The target was a lysozyme inhibitor LprI N-terminal domain-containing protein from Nitratifractor. Its binding site lay mostly on helices, where leucines and isoleucines sit among charged side chains.

Target sequence: MKIFPRFIAGVFLSTALWAMPSDYCPQPPWCSTDWSLLSPGERTVCSDEILSIEDNLLSSIYRHLQFYPSIDVDALRLEEKAWLRRRNRIADRDELMLFYLERIRVLAERLARARRMR

The binder was a nanobody (VHH) that began as: QVQLQESGGGLVQPGGSLRLSCAASGRIKNIYSMSWFRQAPGKEREFVAVALVFGNLTFYADSVQGRFTVSRDDAKNTVYLQMNSLKPEDTAVYYCAILERLSPRRFKLYWGQGTQVTVSS

The predicted pose of the binder on its target:
């Protein structure tokens, strides 16, 4: 366990060595982009270990939904784009946490329903 | 204070199986999810599997779908990863993570110490 998390790197500018970040931080793949190109919401996700895990979870649910015949994939994709636009504007960690949790709940319930249908 | 410890890793031949366990050193009350991640040498850590407590739902990375199964023992607050049809590409340190929900929007994240899985002939 160690190696700096990317969102902590700037916190230790003046010490002899910056603190070793967690090797376990599972940032979404797009967090490797130059952060000046990221929206406020994206920076918040990349800076928070729990939001990063929830983004991975949400992405997994979204991908699994697309394999069910009862799911209109084009409509789901448009929904996801709209959700992401709103997500990108939310910089507050606590607000963003609730935004992710509600989306995970909604998509997980849709997945459970899709699995019960033919 | 509470620490997670993975066990069950080791050396196995391609096509073999392993069962990983993740045990907590103390009580975690309101578990939201239990997850597995892995990190191969020179690579970034990647998601493997998650068990959501509500709805009893499980999800897997595409690379392990159909070969790995995550399960829970609620009485022991233990999560398992059954890994079948192992491939050299599955070689990594495997980590469990437990996300505890403290309030409607506050969570606490617990990480395990990791267990090495090596798939080699």
């Amino acid at each position: 366990m160690k190696i700096f998390p990317r969102f902590i790197a700037g916190v230790f500018l003046s010490t002899a060595l910056w603190a070793m970040p967690s090797d376990y931080c599972p940032q979404p793949p797009w967090c490797s982009t130059d952060w000046s190109l990221l929206s406020p919401g994206e920076r918040t996700v990349c800076s928070d270990e729990i939001l990063s895990i929830e983004d991975n979870l949400l992405s997994s649910i979204y991908r699994h939904l697309q394999f069910y015949p009862s799911i209109d994939v084009d409509a789901l994709r448009l929904e996801e784009k709209a959700w992401l636009r709103r997500r990108n504007r939310i910089a507050d960690r606590d607000e963003l946490m609730l935004f992710y949790l509600e989306r995970i709940r909604v998509l997980a319930e849709r997945l459970a329903r899709a699995r019960r249908m033919r | 204070q509470v620490q997670l410890q993975e066990s069950g890793g080791g050396l196995v031949q391609p096509g073999g199986s392993l069962r990983l366990s993740c045990a907590a050193s103390g009580r975690i009350k309101n578990i939201y999810s239990m997850s597995w991640f892995r990190q191969a040498p020179g690579k970034e850590r990647e998601f493997v599997a998650v068990a959501l407590v509500f709805g009893n739902l499980t999800f897997y990375a595409d690379s392990v779908q159909g070969r790995f199964t995550v399960s829970r023992d609620d009485a022991k607050n233990t999560v398992y990863l059954q890994m079948n049809s192992l491939k050299p590409e599955d070689t990594a340190v495997y980590y469990c993570a437990i996300l505890e929900r403290l309030s409607p929007r506050r969570f606490k994240l617990y990480w395990g110490q990791g267990t090495q899985v090596t798939v080699s002939s």

Every structure and effect on binding described here was predicted by computation, not measured. Residues are numbered sequentially along each chain, not by an antibody scheme. Each variant was made from the working design, the best binder up to that point, and compared with it.

The first variant combined L57R in CDR2 with L99I in CDR3, replacing leucines that touched target A108 and I50, respectively. It ranked lower than the starting design. Binder R57 formed a salt bridge with target E109 and I99 reached target I50 and I53, while binder W111 lost its packing against target E49. Neither edit could be blamed alone.

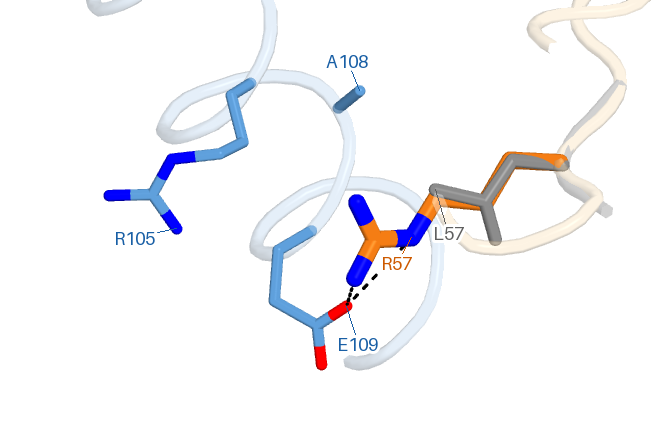
L57R near target R105, A108 and E109, with the old side chain gray, the new one orange and target residues blue. The close-ups each come from a single predicted structure, whose polar contacts are dashed; the text goes by what most predictions agree on, which may be fewer bonds.

L57I, made alone, replaced the same CDR2 leucine beside target A108. Predicted affinity fell. Isoleucine still touched A108, so the contacts did not explain the drop.

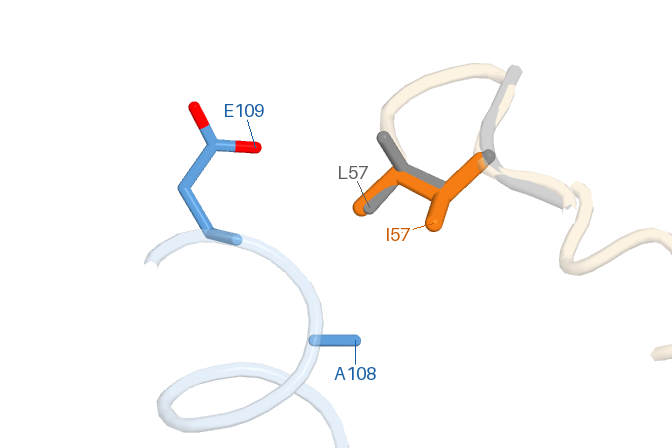
L57I beside target A108 and E109.

In CDR1, Y32T removed a tyrosine that rested against target L101. The edit was predicted to destabilize the complex severely. The binder could no longer be placed reliably, perhaps because threonine is too short to cover the hydrophobic surface under the ring.

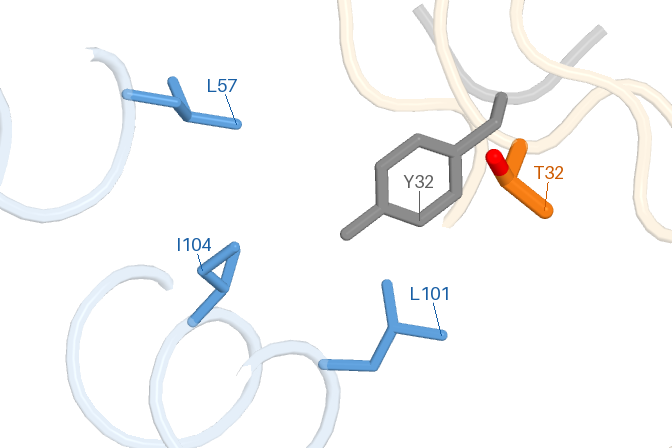
Y32T with target L57, L101 and I104.

F107L changed a CDR3 phenylalanine lying against target I50, M97 and L101. Predicted affinity rose, and the variant became the working design. Leucine kept I50 and L101 and traded M97 for target E54. Binder Y32 gained a hydrogen bond to E54, though binder R45 lost one to the backbone of target Y24. The smaller side chain may have let the neighboring loop settle closer.

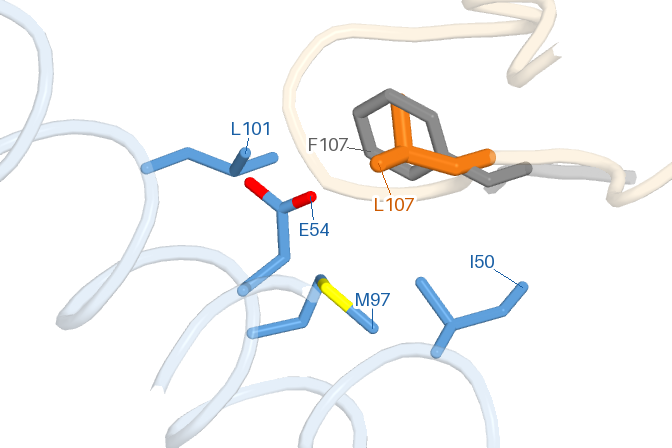
F107L among target I50, E54, M97 and L101.

Next, L52V shortened a CDR2 leucine that only grazed target L57, I104 and A108. The ranking hardly moved, and leucine stayed. Valine packed against target L57, while binder L57 lost target A112, possibly an even exchange.

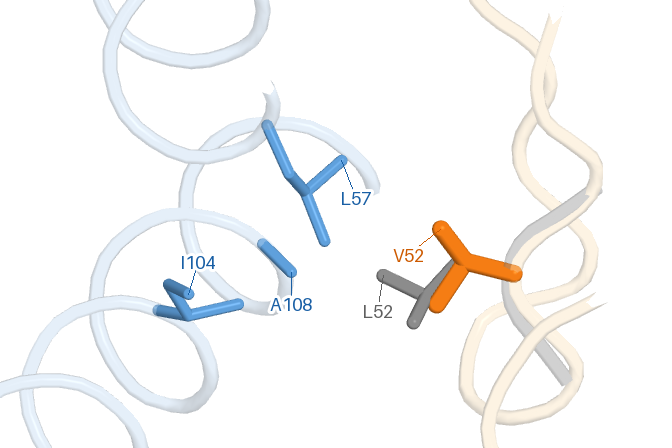
L52V with target L57, I104 and A108.

Y32E put an acid in place of the CDR1 tyrosine, which now hydrogen-bonded to target E54 and leaned on L101. Predicted affinity was far lower. No dependable binding arrangement emerged. Glutamate probably gave up the ring's packing while bringing a negative charge toward E54.

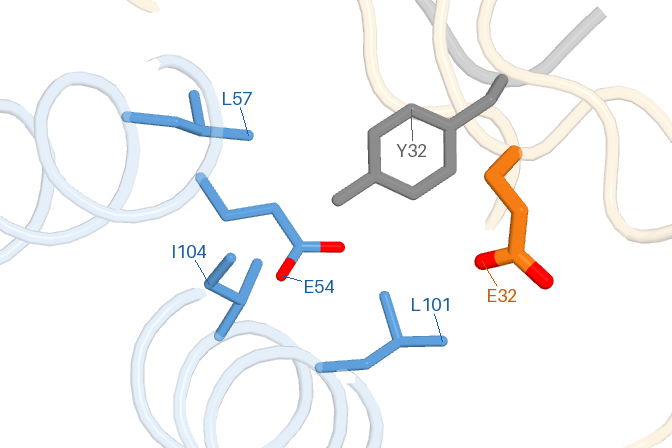
Y32E near target E54, L57, L101 and I104.

CDR3 residue L109 sat against target E49, I50 and I53, and L109Y gave it an aromatic ring. This variant underperformed badly in silico. Its position on the target was uncertain, and a plausible reason is that tyrosine did not fit the space leucine had filled.

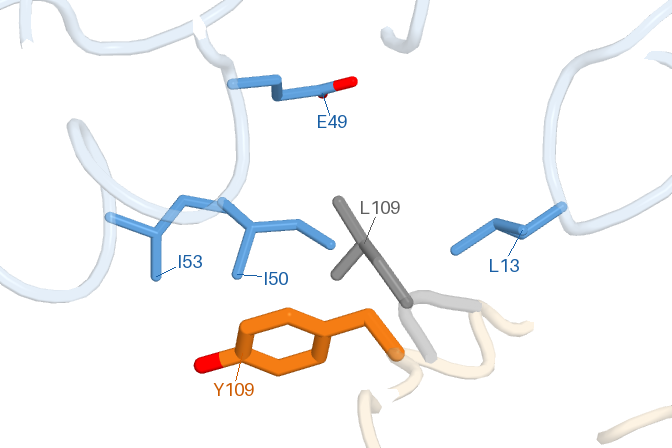
L109Y with target E49, I50 and I53.

L107V trimmed the recently adopted CDR3 leucine, which touched target I50, E54 and L101. Predicted affinity was essentially unchanged, so L107 remained. Valine contacted target I50, M97 and L101. The hydrogen bond from binder Y32 to target E54 disappeared, as did a salt bridge from binder R106 to target D94, but new packing elsewhere on target R115 and L101 may have compensated.

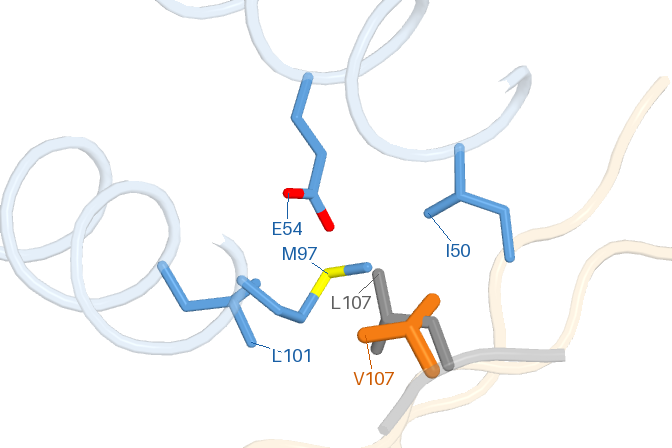
L107V among target I50, E54, M97 and L101.

L109R introduced a positive charge where the CDR3 leucine met target E49, I50 and I53. The variant ranked far lower. It yielded no trustworthy model of the complex. Although E49 offered an opposite charge, the two isoleucines probably needed a nonpolar partner.

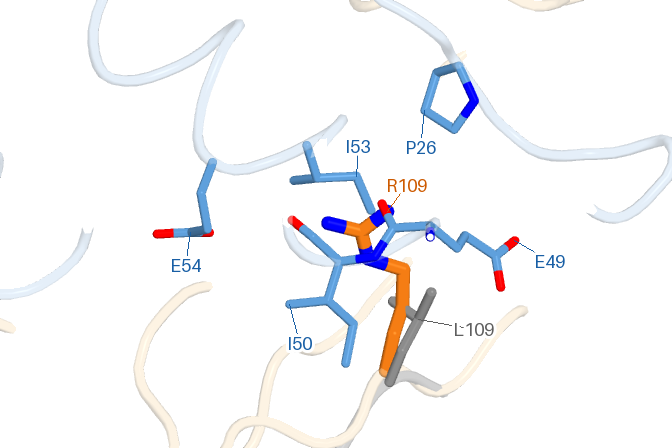
L109R near target E49, I50, I53 and E54.

Also in CDR3, L99K exchanged a leucine touching target I50 for lysine. Predicted affinity fell sharply. The binder had no well-defined placement, consistent with the cost of burying a charge against a hydrophobic side chain.

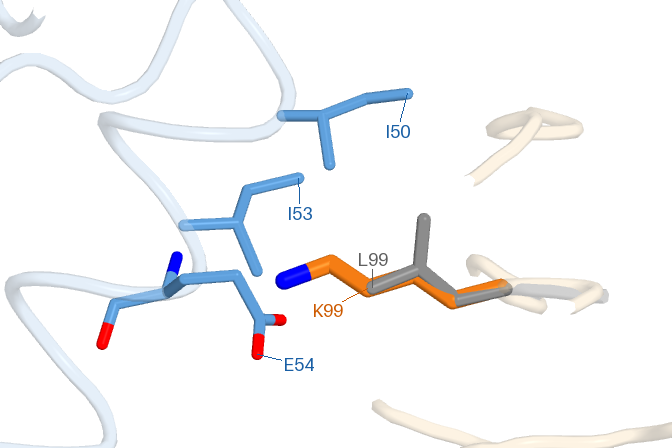
L99K with target I50, I53 and E54.

R101S removed a CDR3 arginine that merely brushed target L101. The variant ranked about level with the working design and was not kept. Serine made no lasting contact with the target, suggesting that this position contributed little.

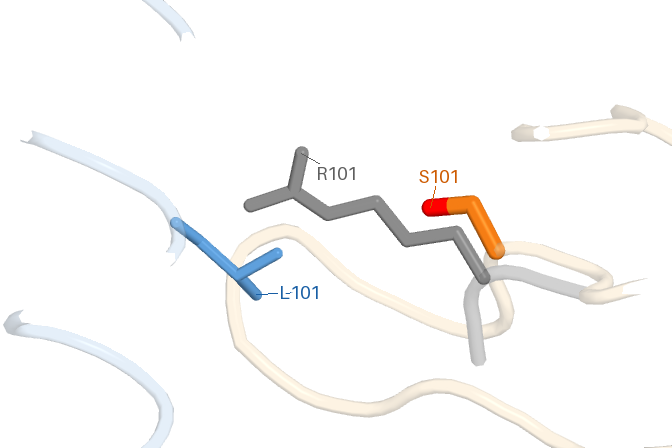
R101S beside target L101.

L99H placed histidine where the CDR3 leucine lay against target I50. It was predicted to destabilize the complex greatly. The bound arrangement could not be established. Since histidine is usually uncharged, polarity or shape probably mattered here as well as charge.

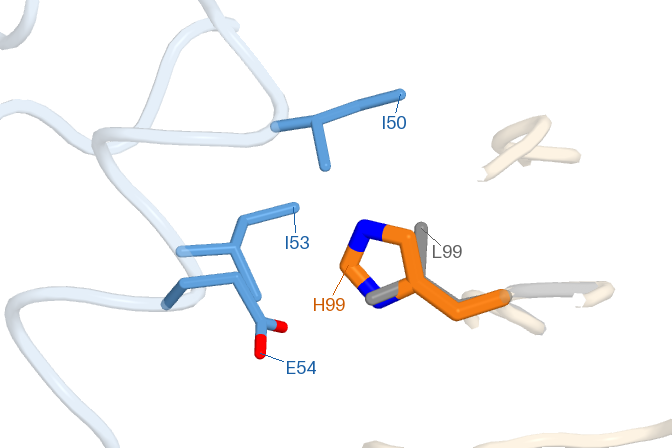
L99H with target I50, I53 and E54.

In CDR2, V50A shrank a valine in faint contact with target L57. This variant outperformed the working design in silico and replaced it. Alanine's own contact remained faint, but binder F47 gained packing against target N56, and binder L57 against target L111. Removing bulk may have let the surrounding surface seat better, outweighing losses that included the salt bridge from binder R106 to target D94.

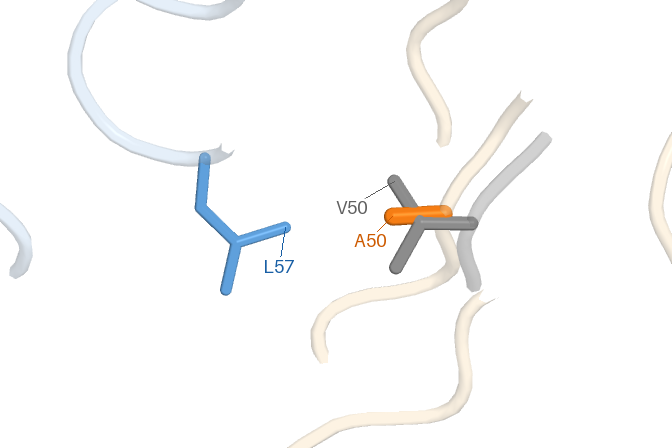
V50A beside target L57.

Y32W in CDR1 came together with G55V in CDR2. The tyrosine had rested on target L101, and the glycine had scarcely reached target A112. The pair was predicted to stabilize the complex, and both edits were carried forward. Tryptophan hydrogen-bonded to target E54 and covered L101 and I104, while valine met target E109. The backbone of binder Y60 also gained a hydrogen bond to target H64. An indole offers a broad nonpolar face and a hydrogen-bond donor, which plausibly suited this mixed patch, but neither edit was tested alone.

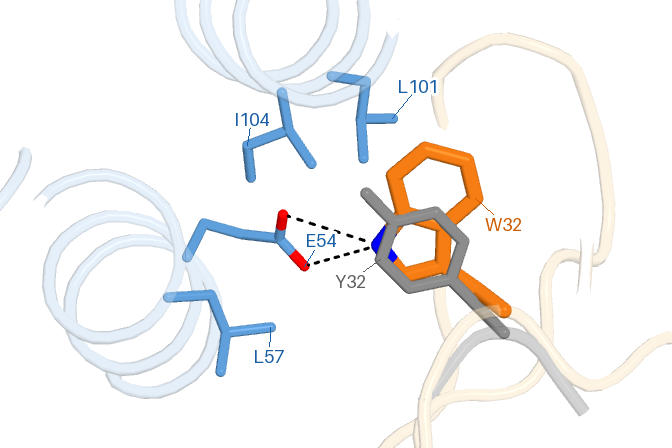
Y32W among target E54, L57, L101 and I104.

By now binder L57 in CDR2 touched target A108, L111, A112 and R115, and L57V shortened it. Predicted affinity held steady, and leucine was retained. Valine kept only L111 and A112, but binder F59 picked up target H64, perhaps offsetting the loss.

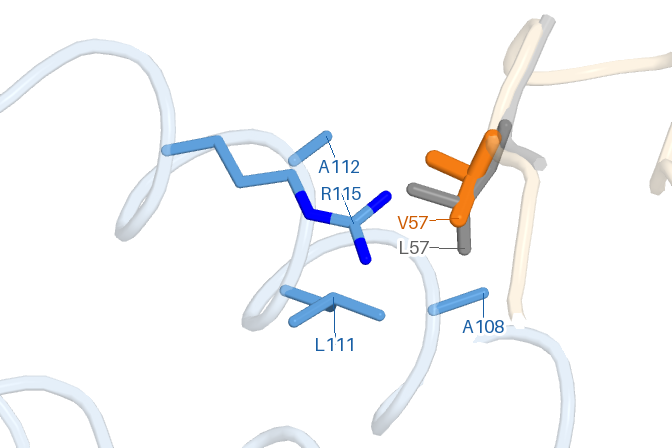
L57V with target A108, L111, A112 and R115.

Two CDR2 edits, A50S and F54Y, each added a hydroxyl. The alanine had skimmed target L57, and the phenylalanine had lain against target R105 and E109. The ranking was much the same, and neither edit was adopted. Serine still hardly reached the target, tyrosine kept only R105, and binder V55 lost target E109. Neither hydroxyl found a hydrogen-bond partner on the target, which may explain the lack of gain.

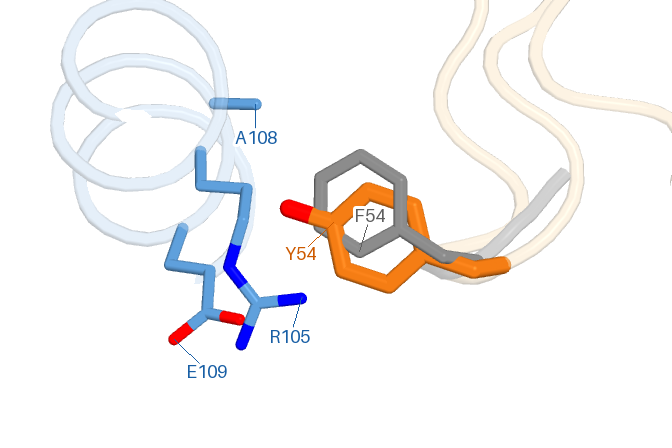
F54Y near target R105, A108 and E109.

S35W enlarged a CDR1 serine at the edge of target L57, while R105D reversed the charge of a CDR3 arginine lying against target D94 and L98. Together they lowered predicted affinity. Tryptophan reached target I53 and L57, but binder F37 lost I53, and binder F47 lost target N56 and L57. The new aspartate sat close to the negative charge of target D94. Crowding, repulsion or both could have been responsible.

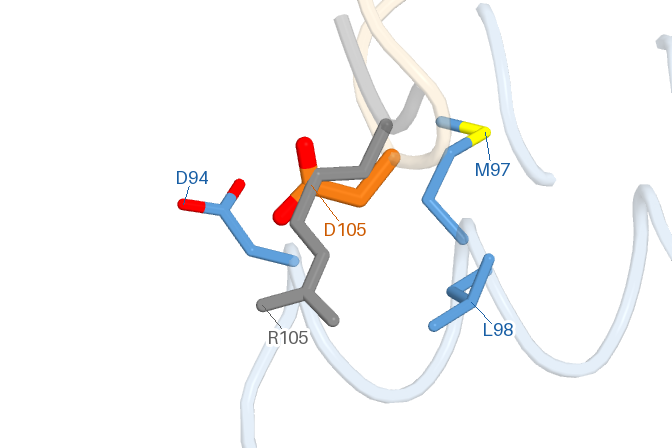
R105D with target D94, M97 and L98.

L52F enlarged the CDR2 leucine that at this stage touched target I104. The variant performed about equally in silico, leaving the working design as it was. Phenylalanine spread across target L57, I61, I104 and A108, yet the wider contact brought no clear predicted benefit. The position seemed to tolerate nonpolar side chains of several sizes.

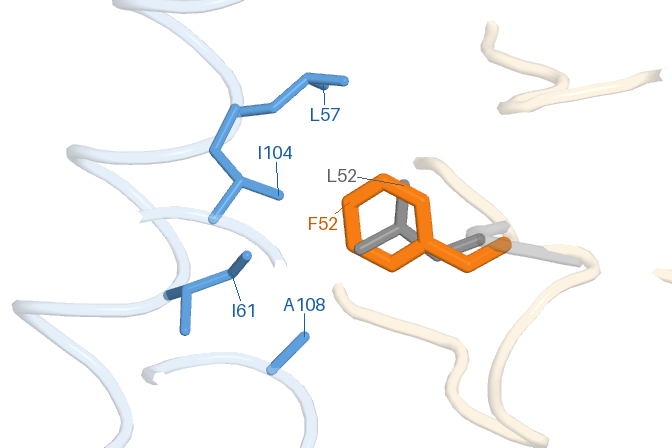
L52F among target L57, I61, I104 and A108.

L52V was then paired with L109G, changing the CDR2 leucine against target I104 and the CDR3 leucine against target E49, I50 and I53. Predicted affinity fell steeply. Valine touched target L57, glycine kept only a trace of contact with I50, and binder W111 lost target P26. Because L52V alone had been neutral in an earlier design, removal of the L109 side chain was the likelier cause.

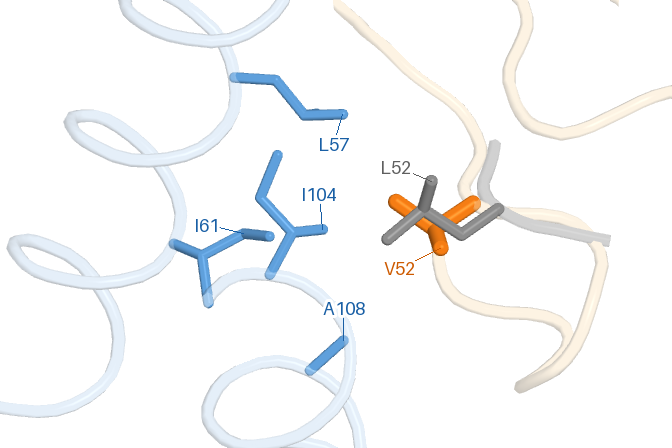
L52V with target L57, I61, I104 and A108.

The best design overall carried Y32W, V50A, G55V and F107L. It ranked far higher than the starting nanobody, and its interface was predicted with confidence.

Final sequence: QVQLQESGGGLVQPGGSLRLSCAASGRIKNIWSMSWFRQAPGKEREFVAAALVFVNLTFYADSVQGRFTVSRDDAKNTVYLQMNSLKPEDTAVYYCAILERLSPRRLKLYWGQGTQVTVSS

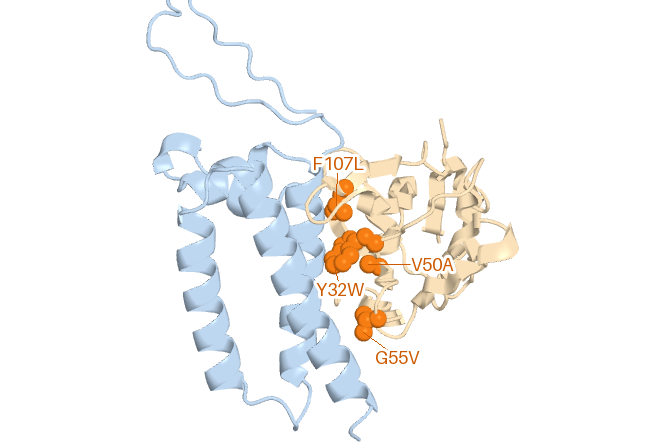
The whole final complex, with the target pale blue, the binder pale orange and the side chains that differ from the start as orange spheres.

For this target, the predictions favored nonpolar CDR3 side chains over target I50 and I53. Leucine was the preferred residue at binder positions 99 and 109, while at 107 leucine ranked above phenylalanine and level with valine. Binder position 32 appeared to need a large aromatic residue able to cover target L101 and donate a hydrogen bond to target E54. In CDR2, a small residue was favored at 50, position 52 accepted several nonpolar sizes, and nothing tried at 57 surpassed leucine.

The framework also carried much of the modelled interface, although it was never edited. Binder F37, R45 and W111 together covered target Y24, P26, E49 and I53. Binder F47, with F59 of CDR2, lay over target L57 and S60, and binder D62 formed a salt bridge with target R63.

The predictions argued most strongly against a small or acidic residue at binder position 32, lysine or histidine at 99, and tyrosine, arginine or probably glycine at 109. A bulky residue at 35 combined with an acid at 105 was also disfavored. Extra contacts did not reliably raise predicted affinity, and at 50 and 107 the predicted gains came from making a side chain smaller.